# Antibody substitutions at the surface of an ester cyclase

The target is an ester cyclase from Chloroflexota: MSSDVNAAVVRRYVEGIWNQGLFDIAGDLIAPDHVRHDPLLENDIVGIDAVLNQVSALRTALPDLHFEALIYPGEDEFVTRRWTMTGTHRGEWMGFAPTGTKIVNTGMALSRFEVGKIAEEWIQRDDIGLLRQLEERQGVS

The starting antibody Fv, numbered sequentially along each chain: VH: QVQLVQSGAEVKKPGASVKVSCKAFGYNFTKSAIHWVRQAPGQGLEWVGWIIILLDFPRYAQKFQGRVTMTRDTSISTAYMELSRLRSDDTAVYYCARQPLGGDLRFLSWGQGTMVTVSS VL: DIQMTQSPSSVSASVGDRVTIACQASQYVDNYLNWYQQRPGKAPQLLIYKASNLHSGVPSRFSGSGSGTDFTLTINSLQPEDFATYYCQQSYSRPVTFGGGTKLEIK

This is the structural model for those sequences.
């Protein structure tokens, strides 16, 4: 079924791209005209290279980045996931220089597929919880 | 084109409050942070604080904690800084500055500045 | 707080000269250091970010170097528009702090 096949692609995306940095497989998983909607960012992230740049930036900020994802096949061309992200803050991120803080952050994403590849994503995560974790390390209120 | 336009100069007496506005044009206001930086006459730059617009998440330098409030109104793309219990050493040009989120801290766009003069 | 010390506080130079401005942090800031240019009566403008990266649209005669605590801004072949005050700014920790400025004047 296309929904179960699409869920398998999302699993490879999370494990291969985000957790392992295996960027060579991106063309198998992500549509060339992919759009990623992140409400915190000024602009949408458009195209494979832009997605990989975001992944690379996060993996640099959190070298031990790990997503644990629960993946839910949706109807038709949609897949949802709920994740817990862990990592240690070792590079600049969110306007903070490295704090050394161990981060635990949660979120969800909706992925829309075209021809077996992720074509569009909507991201929602706990940005306030994240900022509070970073701020506690620096002692700013 | 990105632009931050600030309210006009203010003259205040010690003990009063001032509220400076910063209106944003040419970008998605809600997807950035606004920092406030002041410059006393003939002096350098001093960071006052910041606000993450979308999250309504303001934070202040310890020196200003308890006297400054940073707010925003997303319906008119405007950030505000209010400084209370003014004293003569608060006399400065107050700048707003834009930081796009999701990257390193740097001030990409600055307002033209608002002169606040505190004198008896 | 991290104190930023700039030197010199002022420098006189001619069009075509090369000028170097130093900035020293009181504590380790890695490469989280930015440079701004401020013309008289104007707001500051970003020149260099993360010690050595040229901001979009900034002429290549500007360059930055350093890491840790010691940083420099270099302006090669000064132009008339380069006569301004220059500030370094650390972004390593909050509060964000600036150097005292270096005023570059025409000789």
């Amino acid at each position: 079924m296309s929904s179960d096949v699409n869920a398998a692609v999302v699993r490879r995306y999370v494990e291969g791209i985000w957790n392992q940095g295996l960027f060579d497989i991106a063309g198998d998983l992500i549509a060339p005209d992919h759009v990623r909607h992140d409400p915190l960012l000024e602009n949408d992230i458009v195209g494979i290279d832009a997605v990989l740049n975001q992944v690379s930036a996060l993996r640099t900020a959190l070298p031990d980045l790990h997503f644990e994802a629960l993946i839910y096949p949706g109807e038709d061309e949609f897949v949802t996931r709920r994740w817990t992200m862990t990592g240690t803050h070792r590079g600049e991120w969110m306007g903070f220089a490295p704090t050394g803080t161990k981060i635990v952050n949660t979120g969800m994403a909706l992925s829309r597929f075209e021809v077996g590849k992720i074509a569009e994503e909507w991201i929602q995560r706990d940005d306030i919880g994240l900022l509070r974790q970073l701020e506690e390390r620096q002692g700013v209120s | 084109q990105v632009q931050l336009v600030q309210s006009g100069a203010e003259v205040k007496k010690p003990g009063a409050s001032v509220k400076v506005s910063c209106k944003a044009f040419g970008y998605n206001f809600t997807k950035s942070a606004i920092h406030w930086v002041r410059q006393a006459p003939g002096q350098g730059l001093e960071w006052v604080g910041w606000i993450i617009i979308l999250l309504d998440f303001p934070r202040y330098a310890q020196k200003f904690q308890g006297r400054v409030t940073m707010t925003r109104d997303t319906s008119i793309s405007t950030a505000y800084m209010e400084l209370s219990r003014l004293r003569s050493d608060d006399t400065a040009v107050y700048y707003c500055a834009r930081q796009p989120l999701g990257g390193d801290l740097r001030f990409l766009s600055w307002g033209q500045g608002t002169m606040v003069t505190v004198s008896s | 707080d991290i104190q930023m010390t700039q030197s010199p506080s002022s420098v006189s130079a001619s069009v075509g000269d090369r000028v170097t401005i130093a900035c020293q942090a009181s504590q380790y800031v890695d490469n989280y250091l930015n440079w701004y240019q401020q013309r008289p009566g104007k707001a500051p403008q970003l020149l260099i970010y993360k010690a050595s990266n040229l901001h979009s649209g900034v002429p290549s005669r500007f360059s930055g170097s350093g890491s840790g605590t010691d940083f420099t801004l270099t302006i090669n072949s000064l132009q008339p528009e380069d006569f301004a005050t220059y500030y370094c700014q650390q972004s390593y920790s909050r509060p964000v702090t600036f150097g005292g400025g270096t005023k570059l004047e025409i000789k």

All structures and binding outcomes here are computer predictions, not measurements.

## Trial 1

Heavy-chain p.Trp50Leu and p.Leu55Arg replace a tryptophan resting against target Phe96 and a leucine touching target Leu40, Asp127 and Ile128. The pair is predicted to weaken binding, so the starting design remains the running best. No reliable complex emerges. Losing an aromatic surface or bringing charge into a partly nonpolar site could be responsible.

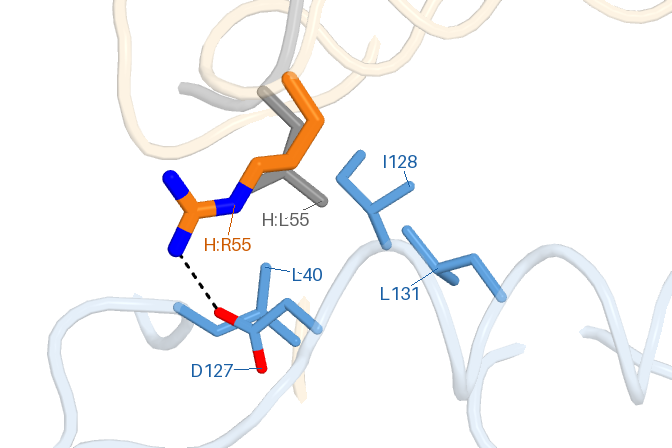
Heavy-chain p.Leu55Arg, with the old side chain gray, the new one orange, and target Leu40, Asp127, Ile128 and Leu131 blue. Dashes in these pictures mark polar contacts in a single prediction; some don't hold up in repeat predictions, and the text doesn't count them.

## Trial 2

Heavy-chain p.Lys31Ile removes a lysine lying along target Pro39, Leu41 and Glu42. Heavy-chain p.Arg59Lys replaces an arginine that forms a salt bridge with target Glu135, near the like-charged Arg132.

Predicted binding is essentially unchanged, and neither substitution is kept. The antibody shifts: its Ile31 meets target Leu40, while its Lys59 only grazes Glu135. New contacts from heavy-chain Leu54, Leu55 and Phe57 to the target helix may offset the losses.

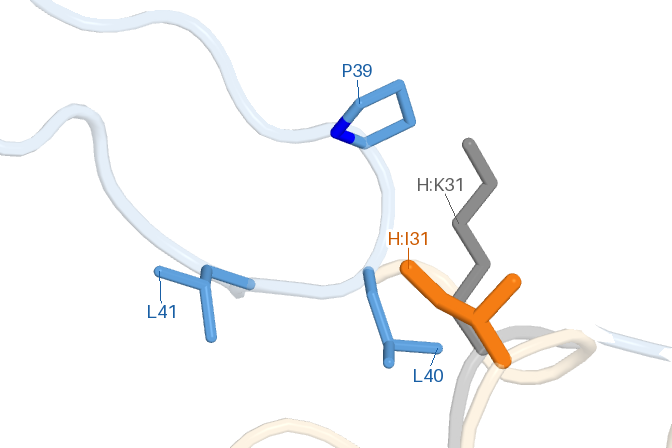
Heavy-chain p.Lys31Ile beside target Pro39, Leu40 and Leu41, with the old binder superimposed on the new pose.

## Trial 3

In CDR-H3, heavy-chain p.Gln99Lys and p.Leu101Trp alter a glutamine that skims target Gly95 and a leucine touching target Leu40. Together they are predicted to diminish binding and are dropped. The variant cannot be placed with confidence, so unpaired charge and excess bulk are only possible causes.

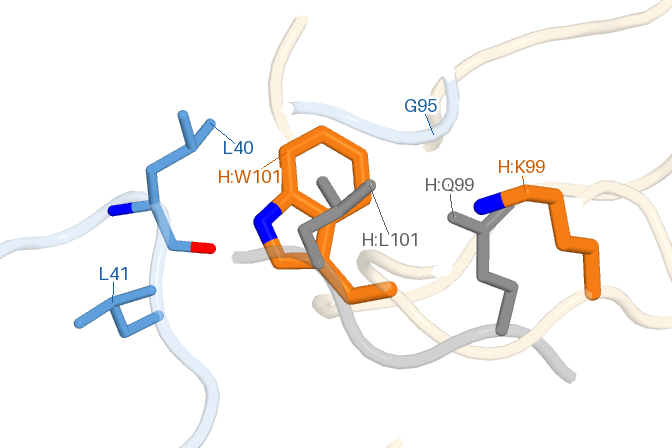
Heavy-chain p.Leu101Trp and p.Gln99Lys near target Leu40, Leu41 and Gly95.

## Trial 4

Heavy-chain p.Leu54Arg and p.Leu101Phe replace leucines touching target Pro39 and Leu40, respectively. This variant is expected to be a much stronger binder and becomes the running best.

Heavy-chain Arg54 stays against target Pro39 and adds a hydrogen bond to its backbone, while heavy-chain Phe101 spans target Leu40 and Met94. Contacts also form with the target's tail, although heavy-chain Arg98 loses its salt bridge to target Glu42. The new hydrogen bond and broader nonpolar coverage may both help, but their contributions cannot be separated.

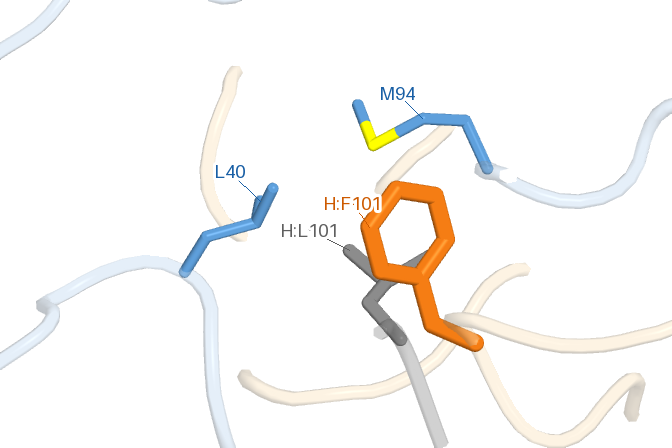
Heavy-chain p.Leu101Phe with target Leu40 and Met94.

## Trial 5

Heavy-chain p.Trp50Met changes a residue that now has no consistent target contact, and light-chain p.Pro95His removes a proline lying against target Gly139. The combination is predicted to be severely damaging and is discarded. The model finds no dependable binding mode. Either old residue might support the shape of the binding loops, tryptophan through bulk and proline through rigidity.

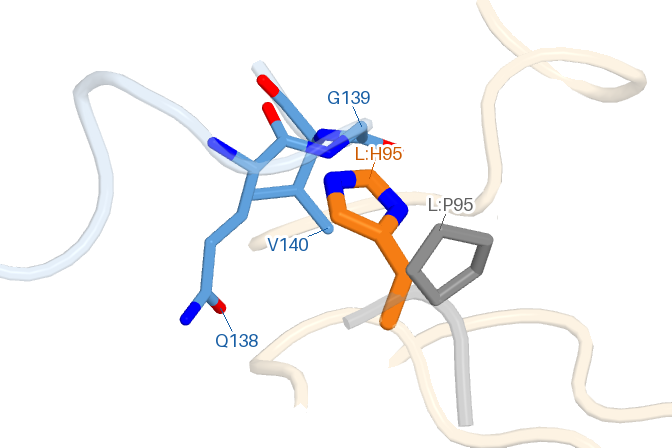
Light-chain p.Pro95His near target Gln138, Gly139 and Val140, with the variant superimposed on the earlier pose.

## Trial 6

Heavy-chain p.Arg54Gln replaces the hydrogen-bond donor to target Pro39, and heavy-chain p.Leu55Ile reshapes the side chain against target Leu40 and Asp127. These substitutions are predicted to weaken binding greatly, and the running best stands. With no trustworthy structure, the reasons are tentative: glutamine lacks arginine's reach and charge, and isoleucine branches closer to the backbone than leucine.

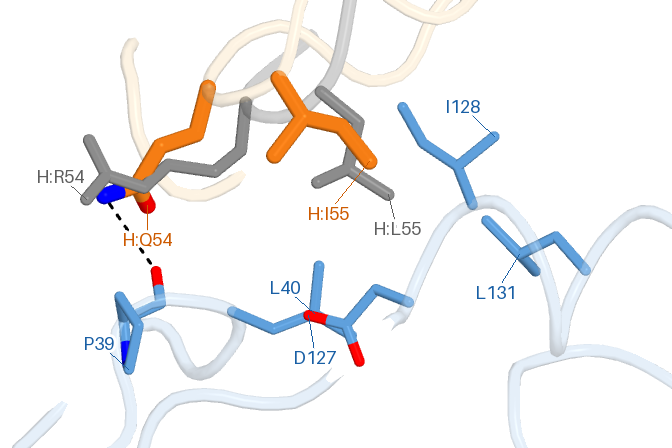
Heavy-chain p.Leu55Ile and p.Arg54Gln among target Pro39, Leu40, Asp127 and Ile128.

## Trial 7

Heavy-chain p.Leu55Val and p.Phe57Leu shrink two side chains, the first touching target Leu40 and Asp127, the second target Ile128 and Leu131. A far weaker binder is expected, and both are rejected. The modelled orientation is uncertain, but smaller residues plausibly leave this largely hydrophobic patch poorly covered.

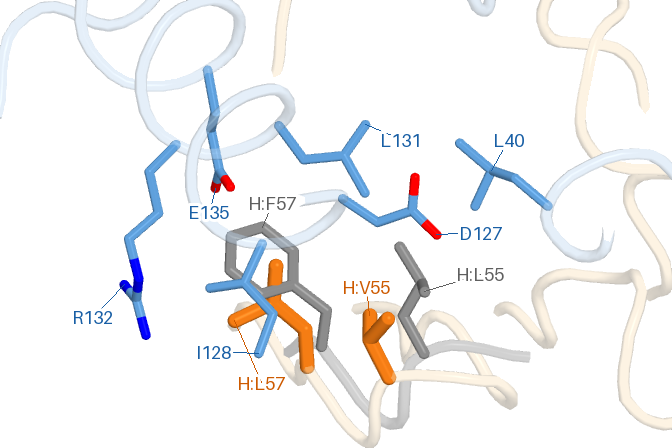
Heavy-chain p.Leu55Val and p.Phe57Leu with target Leu40, Asp127, Ile128 and Leu131.

## Trial 8

Heavy-chain p.Arg54Leu and p.Leu55Tyr change the residues facing target Pro39, Leu40 and Asp127, while light-chain p.Pro95His changes the one against target Gly139. The trio is predicted to diminish binding sharply and is not kept. No convincing complex forms in the model. Because the starting design accommodates heavy-chain Leu54, the reversion alone seems an insufficient explanation, and suspicion falls on the bulky tyrosine or the missing proline.

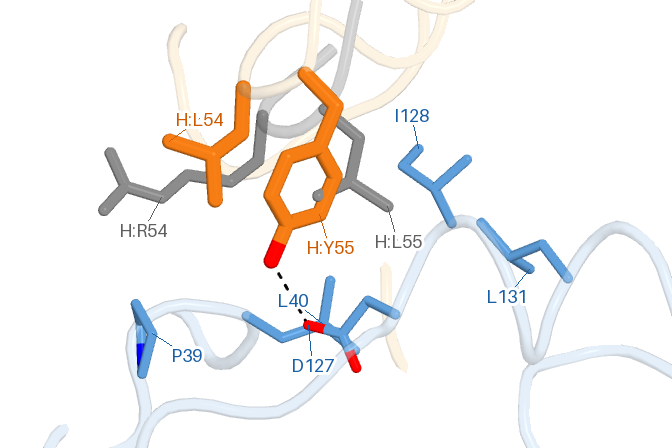
Heavy-chain p.Leu55Tyr and p.Arg54Leu beside target Pro39, Leu40, Asp127 and Ile128.

## Trial 9

Heavy-chain p.Arg54Asn and p.Leu55Lys again alter the contacts with target Pro39, Leu40 and Asp127. Light-chain p.Ser91Ala changes a residue that brushes target Ala97. The set is predicted to be highly damaging, leaving the running best in place. New contacts cannot be assigned reliably. Asparagine may be too short to reach the target backbone, and lysine may suit the nonpolar surroundings poorly despite the nearby aspartate.

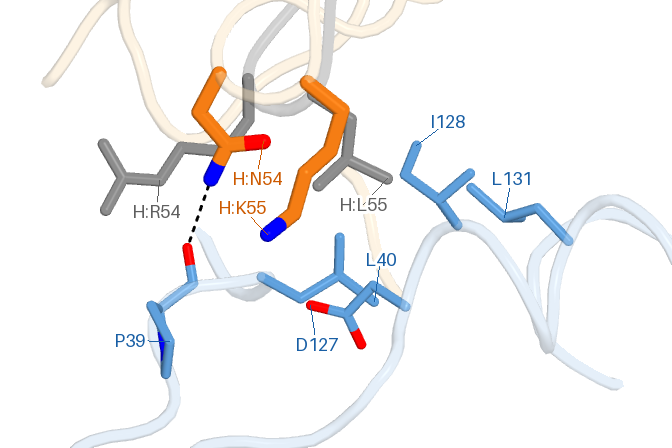
Heavy-chain p.Leu55Lys and p.Arg54Asn near target Pro39, Leu40, Asp127 and Ile128.

## Trial 10

Heavy-chain p.Phe57Tyr adds a hydroxyl to the ring against target Ile128 and Leu131. Light-chain p.Arg94Phe replaces an arginine that hydrogen-bonds to the backbone of target Gly95, touches target Phe96, Gln138 and Val140, and bonds through its own backbone to the target's tail.

The pair is predicted to weaken binding substantially and is set aside. Although no settled pose is available, phenylalanine cannot reproduce arginine's side-chain hydrogen bond, which offers one explanation.

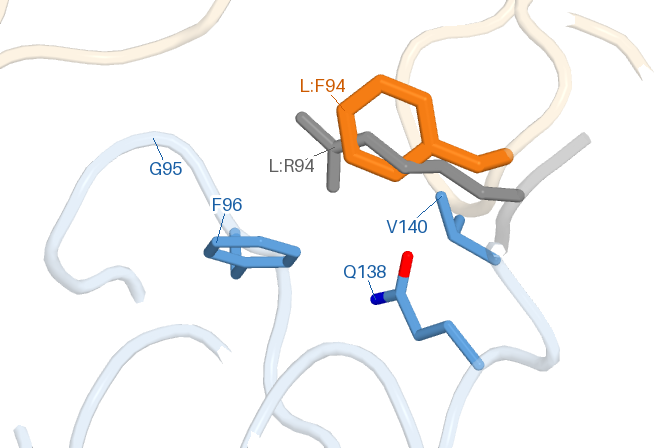
Light-chain p.Arg94Phe with target Gly95, Phe96, Gln138 and Val140.

## Trial 11

Heavy-chain p.Lys31Arg replaces a lysine bonded to the backbone of target Leu41 and Glu42, and heavy-chain p.Ile52Val trims a contact with target Leu131. Light-chain p.Ser93Arg lengthens a residue that scarcely reaches target Gln138. Together they are predicted to boost binding, and all three enter the running best.

Heavy-chain Arg31 lies along target Pro39, Leu41 and Glu42 and forms a salt bridge with Asp44. Light-chain Arg93 touches target Gln138 and hydrogen-bonds to the backbone of Pro98. Heavy-chain Val52 makes only marginal contact, and some heavy-chain contacts with the target's tail disappear. The arginines' reach is therefore the likelier source of the gain, though neither is tested alone.

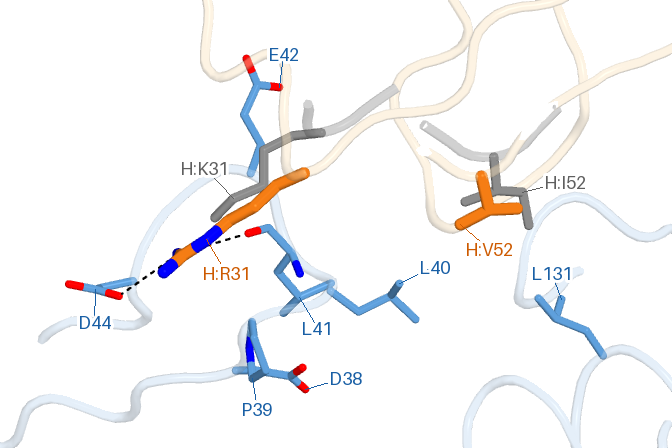
Heavy-chain p.Lys31Arg and p.Ile52Val with target Pro39, Leu41, Glu42, Asp44 and Leu131.

## Trial 12

Heavy-chain p.Phe57Tyr returns, at a ring now touching target Ile128, Leu131 and Arg132. Alongside it, heavy-chain p.Asp104Ser removes a negative charge next to target Glu92. This pairing is predicted to be advantageous and is carried forward.

Heavy-chain Tyr57 keeps the ring's contacts and hydrogen-bonds to target Glu135, as heavy-chain Trp50 now also does. The backbone of heavy-chain Ser104 bonds to target Glu92. Added hydrogen bonding and relief of repulsion could both contribute. Tyrosine's acceptance here suggests that light-chain p.Arg94Phe is the main liability in trial 10, although the backgrounds differ.

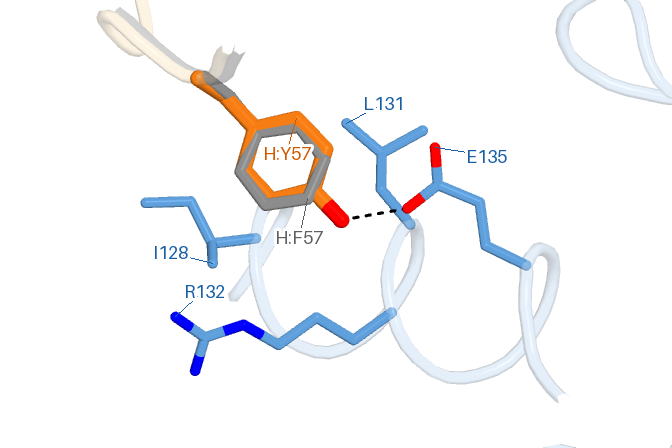
Heavy-chain p.Phe57Tyr beside target Ile128, Leu131, Arg132 and Glu135.

## Trial 13

Heavy-chain p.Gln99Phe replaces a glutamine in faint contact with target Met94 and Gly95. Heavy-chain p.Phe101Leu restores leucine where the ring touches target Leu40 and Met94. The exchange is predicted to strengthen binding and gives a new running best.

Heavy-chain Phe99 rests on target Gly95, while heavy-chain Leu101 retains only Leu40. Elsewhere, CDR-H1 gains contacts with target Asp38 and Glu42, and heavy-chain Trp50 loses its hydrogen bond. Glycine leaves its backbone accessible to a flat ring, so the aromatic group may be more useful at its new position.

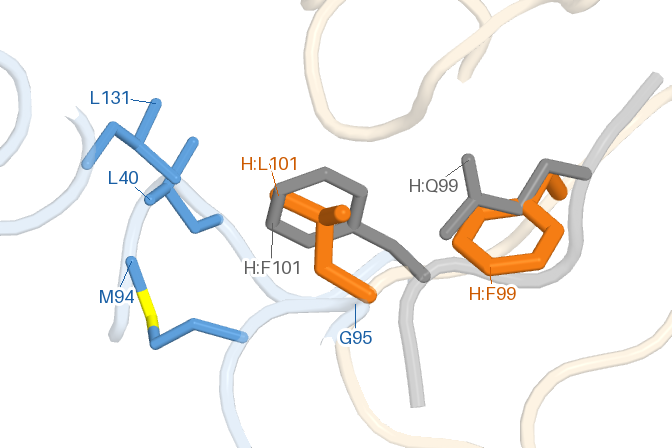
Heavy-chain p.Phe101Leu and p.Gln99Phe with target Leu40, Met94, Gly95 and Leu131.

## Trial 14

Heavy-chain p.Arg59Tyr and light-chain p.Lys50Tyr replace the salt-bridge partners of target Glu135 and Glu92, respectively. The result is expected to be a much weaker binder, and neither substitution survives.

Each tyrosine still touches its glutamate, and light-chain Tyr50 makes a hydrogen bond, but both salt bridges vanish, along with some CDR-H1 contacts to target Glu42. Neutral contacts apparently cannot replace both charge pairs at once.

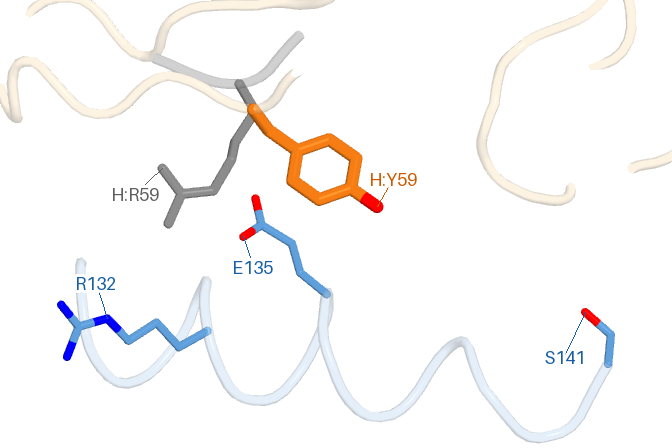
Heavy-chain p.Arg59Tyr near target Arg132, Glu135 and Ser141.

## Trial 15

Heavy-chain p.Phe99His changes the ring on target Gly95, and heavy-chain p.Ser104Thr adds a methyl group to a residue hydrogen-bonded to target Glu92. They are predicted to diminish binding, so the running best is retained.

Heavy-chain Thr104 preserves the hydrogen bond, but heavy-chain His99 only skims target Met94 and Gly95, and heavy-chain Leu105 loses contact with target Glu92 and Phe96. The smaller, more polar ring or the added branch may loosen the fit of CDR-H3.

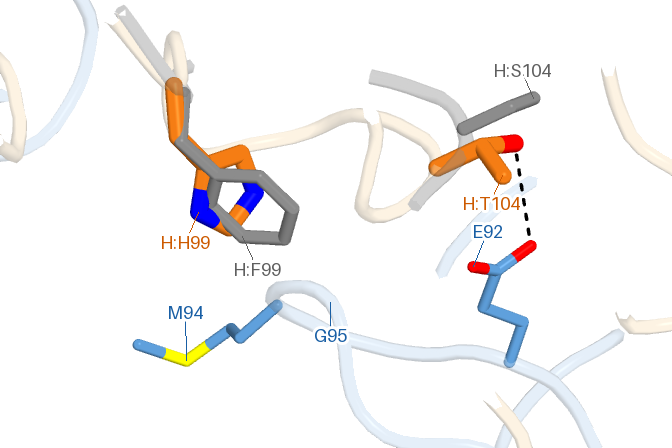
Heavy-chain p.Ser104Thr and p.Phe99His with target Glu92, Met94 and Gly95.

## The final design

The overall best comes from trial 13 and is expected to be a far stronger binder than the start. It carries heavy-chain p.Lys31Arg, p.Ile52Val, p.Leu54Arg, p.Phe57Tyr, p.Gln99Phe and p.Asp104Ser, with light-chain p.Ser93Arg.

Its sequence is: VH: QVQLVQSGAEVKKPGASVKVSCKAFGYNFTRSAIHWVRQAPGQGLEWVGWIVIRLDYPRYAQKFQGRVTMTRDTSISTAYMELSRLRSDDTAVYYCARFPLGGSLRFLSWGQGTMVTVSS VL: DIQMTQSPSSVSASVGDRVTIACQASQYVDNYLNWYQQRPGKAPQLLIYKASNLHSGVPSRFSGSGSGTDFTLTINSLQPEDFATYYCQQSYRRPVTFGGGTKLEIK

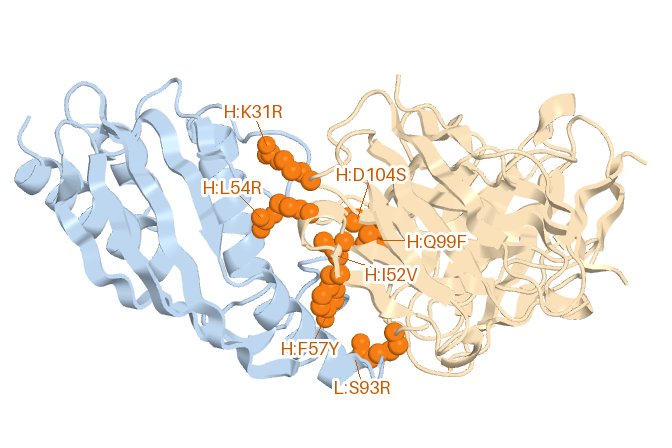
The final complex, with the target pale blue, the binder pale orange and side chains that differ from the start as orange spheres.

## What this target wants from a binder

The predictions favor positive charges facing the target's acidic residues. In the final model, heavy-chain Arg31, Arg54, Arg59 and Arg98 pair with target Asp44, Asp127, Glu135 and Glu42, respectively, and light-chain Lys50 pairs with target Glu92. Beside that glutamate, a small neutral hydrogen-bonding residue, heavy-chain Ser104, is favored. Long donors also suit the target's loop backbone, where light-chain Arg93 and Arg94 reach Pro98 and Gly95.

On the nonpolar surfaces, the predictions favor heavy-chain Leu55 and Leu101 around target Leu40, though phenylalanine also fits at position 101. Aromatic rings cover the rest: heavy-chain Tyr57 along the target helix, Phe99 over target Gly95, and Trp50 against target Phe96.

The predictions argue against placing an acid beside target Glu92, or removing the salt bridges to target Glu92 and Glu135 together. Every variant replacing heavy-chain Trp50 or Leu55, or light-chain Arg94 or Pro95, is also predicted to bind more weakly. Those substitutions always come with others, so individual blame is uncertain, but the predictions favor leaving these four residues intact.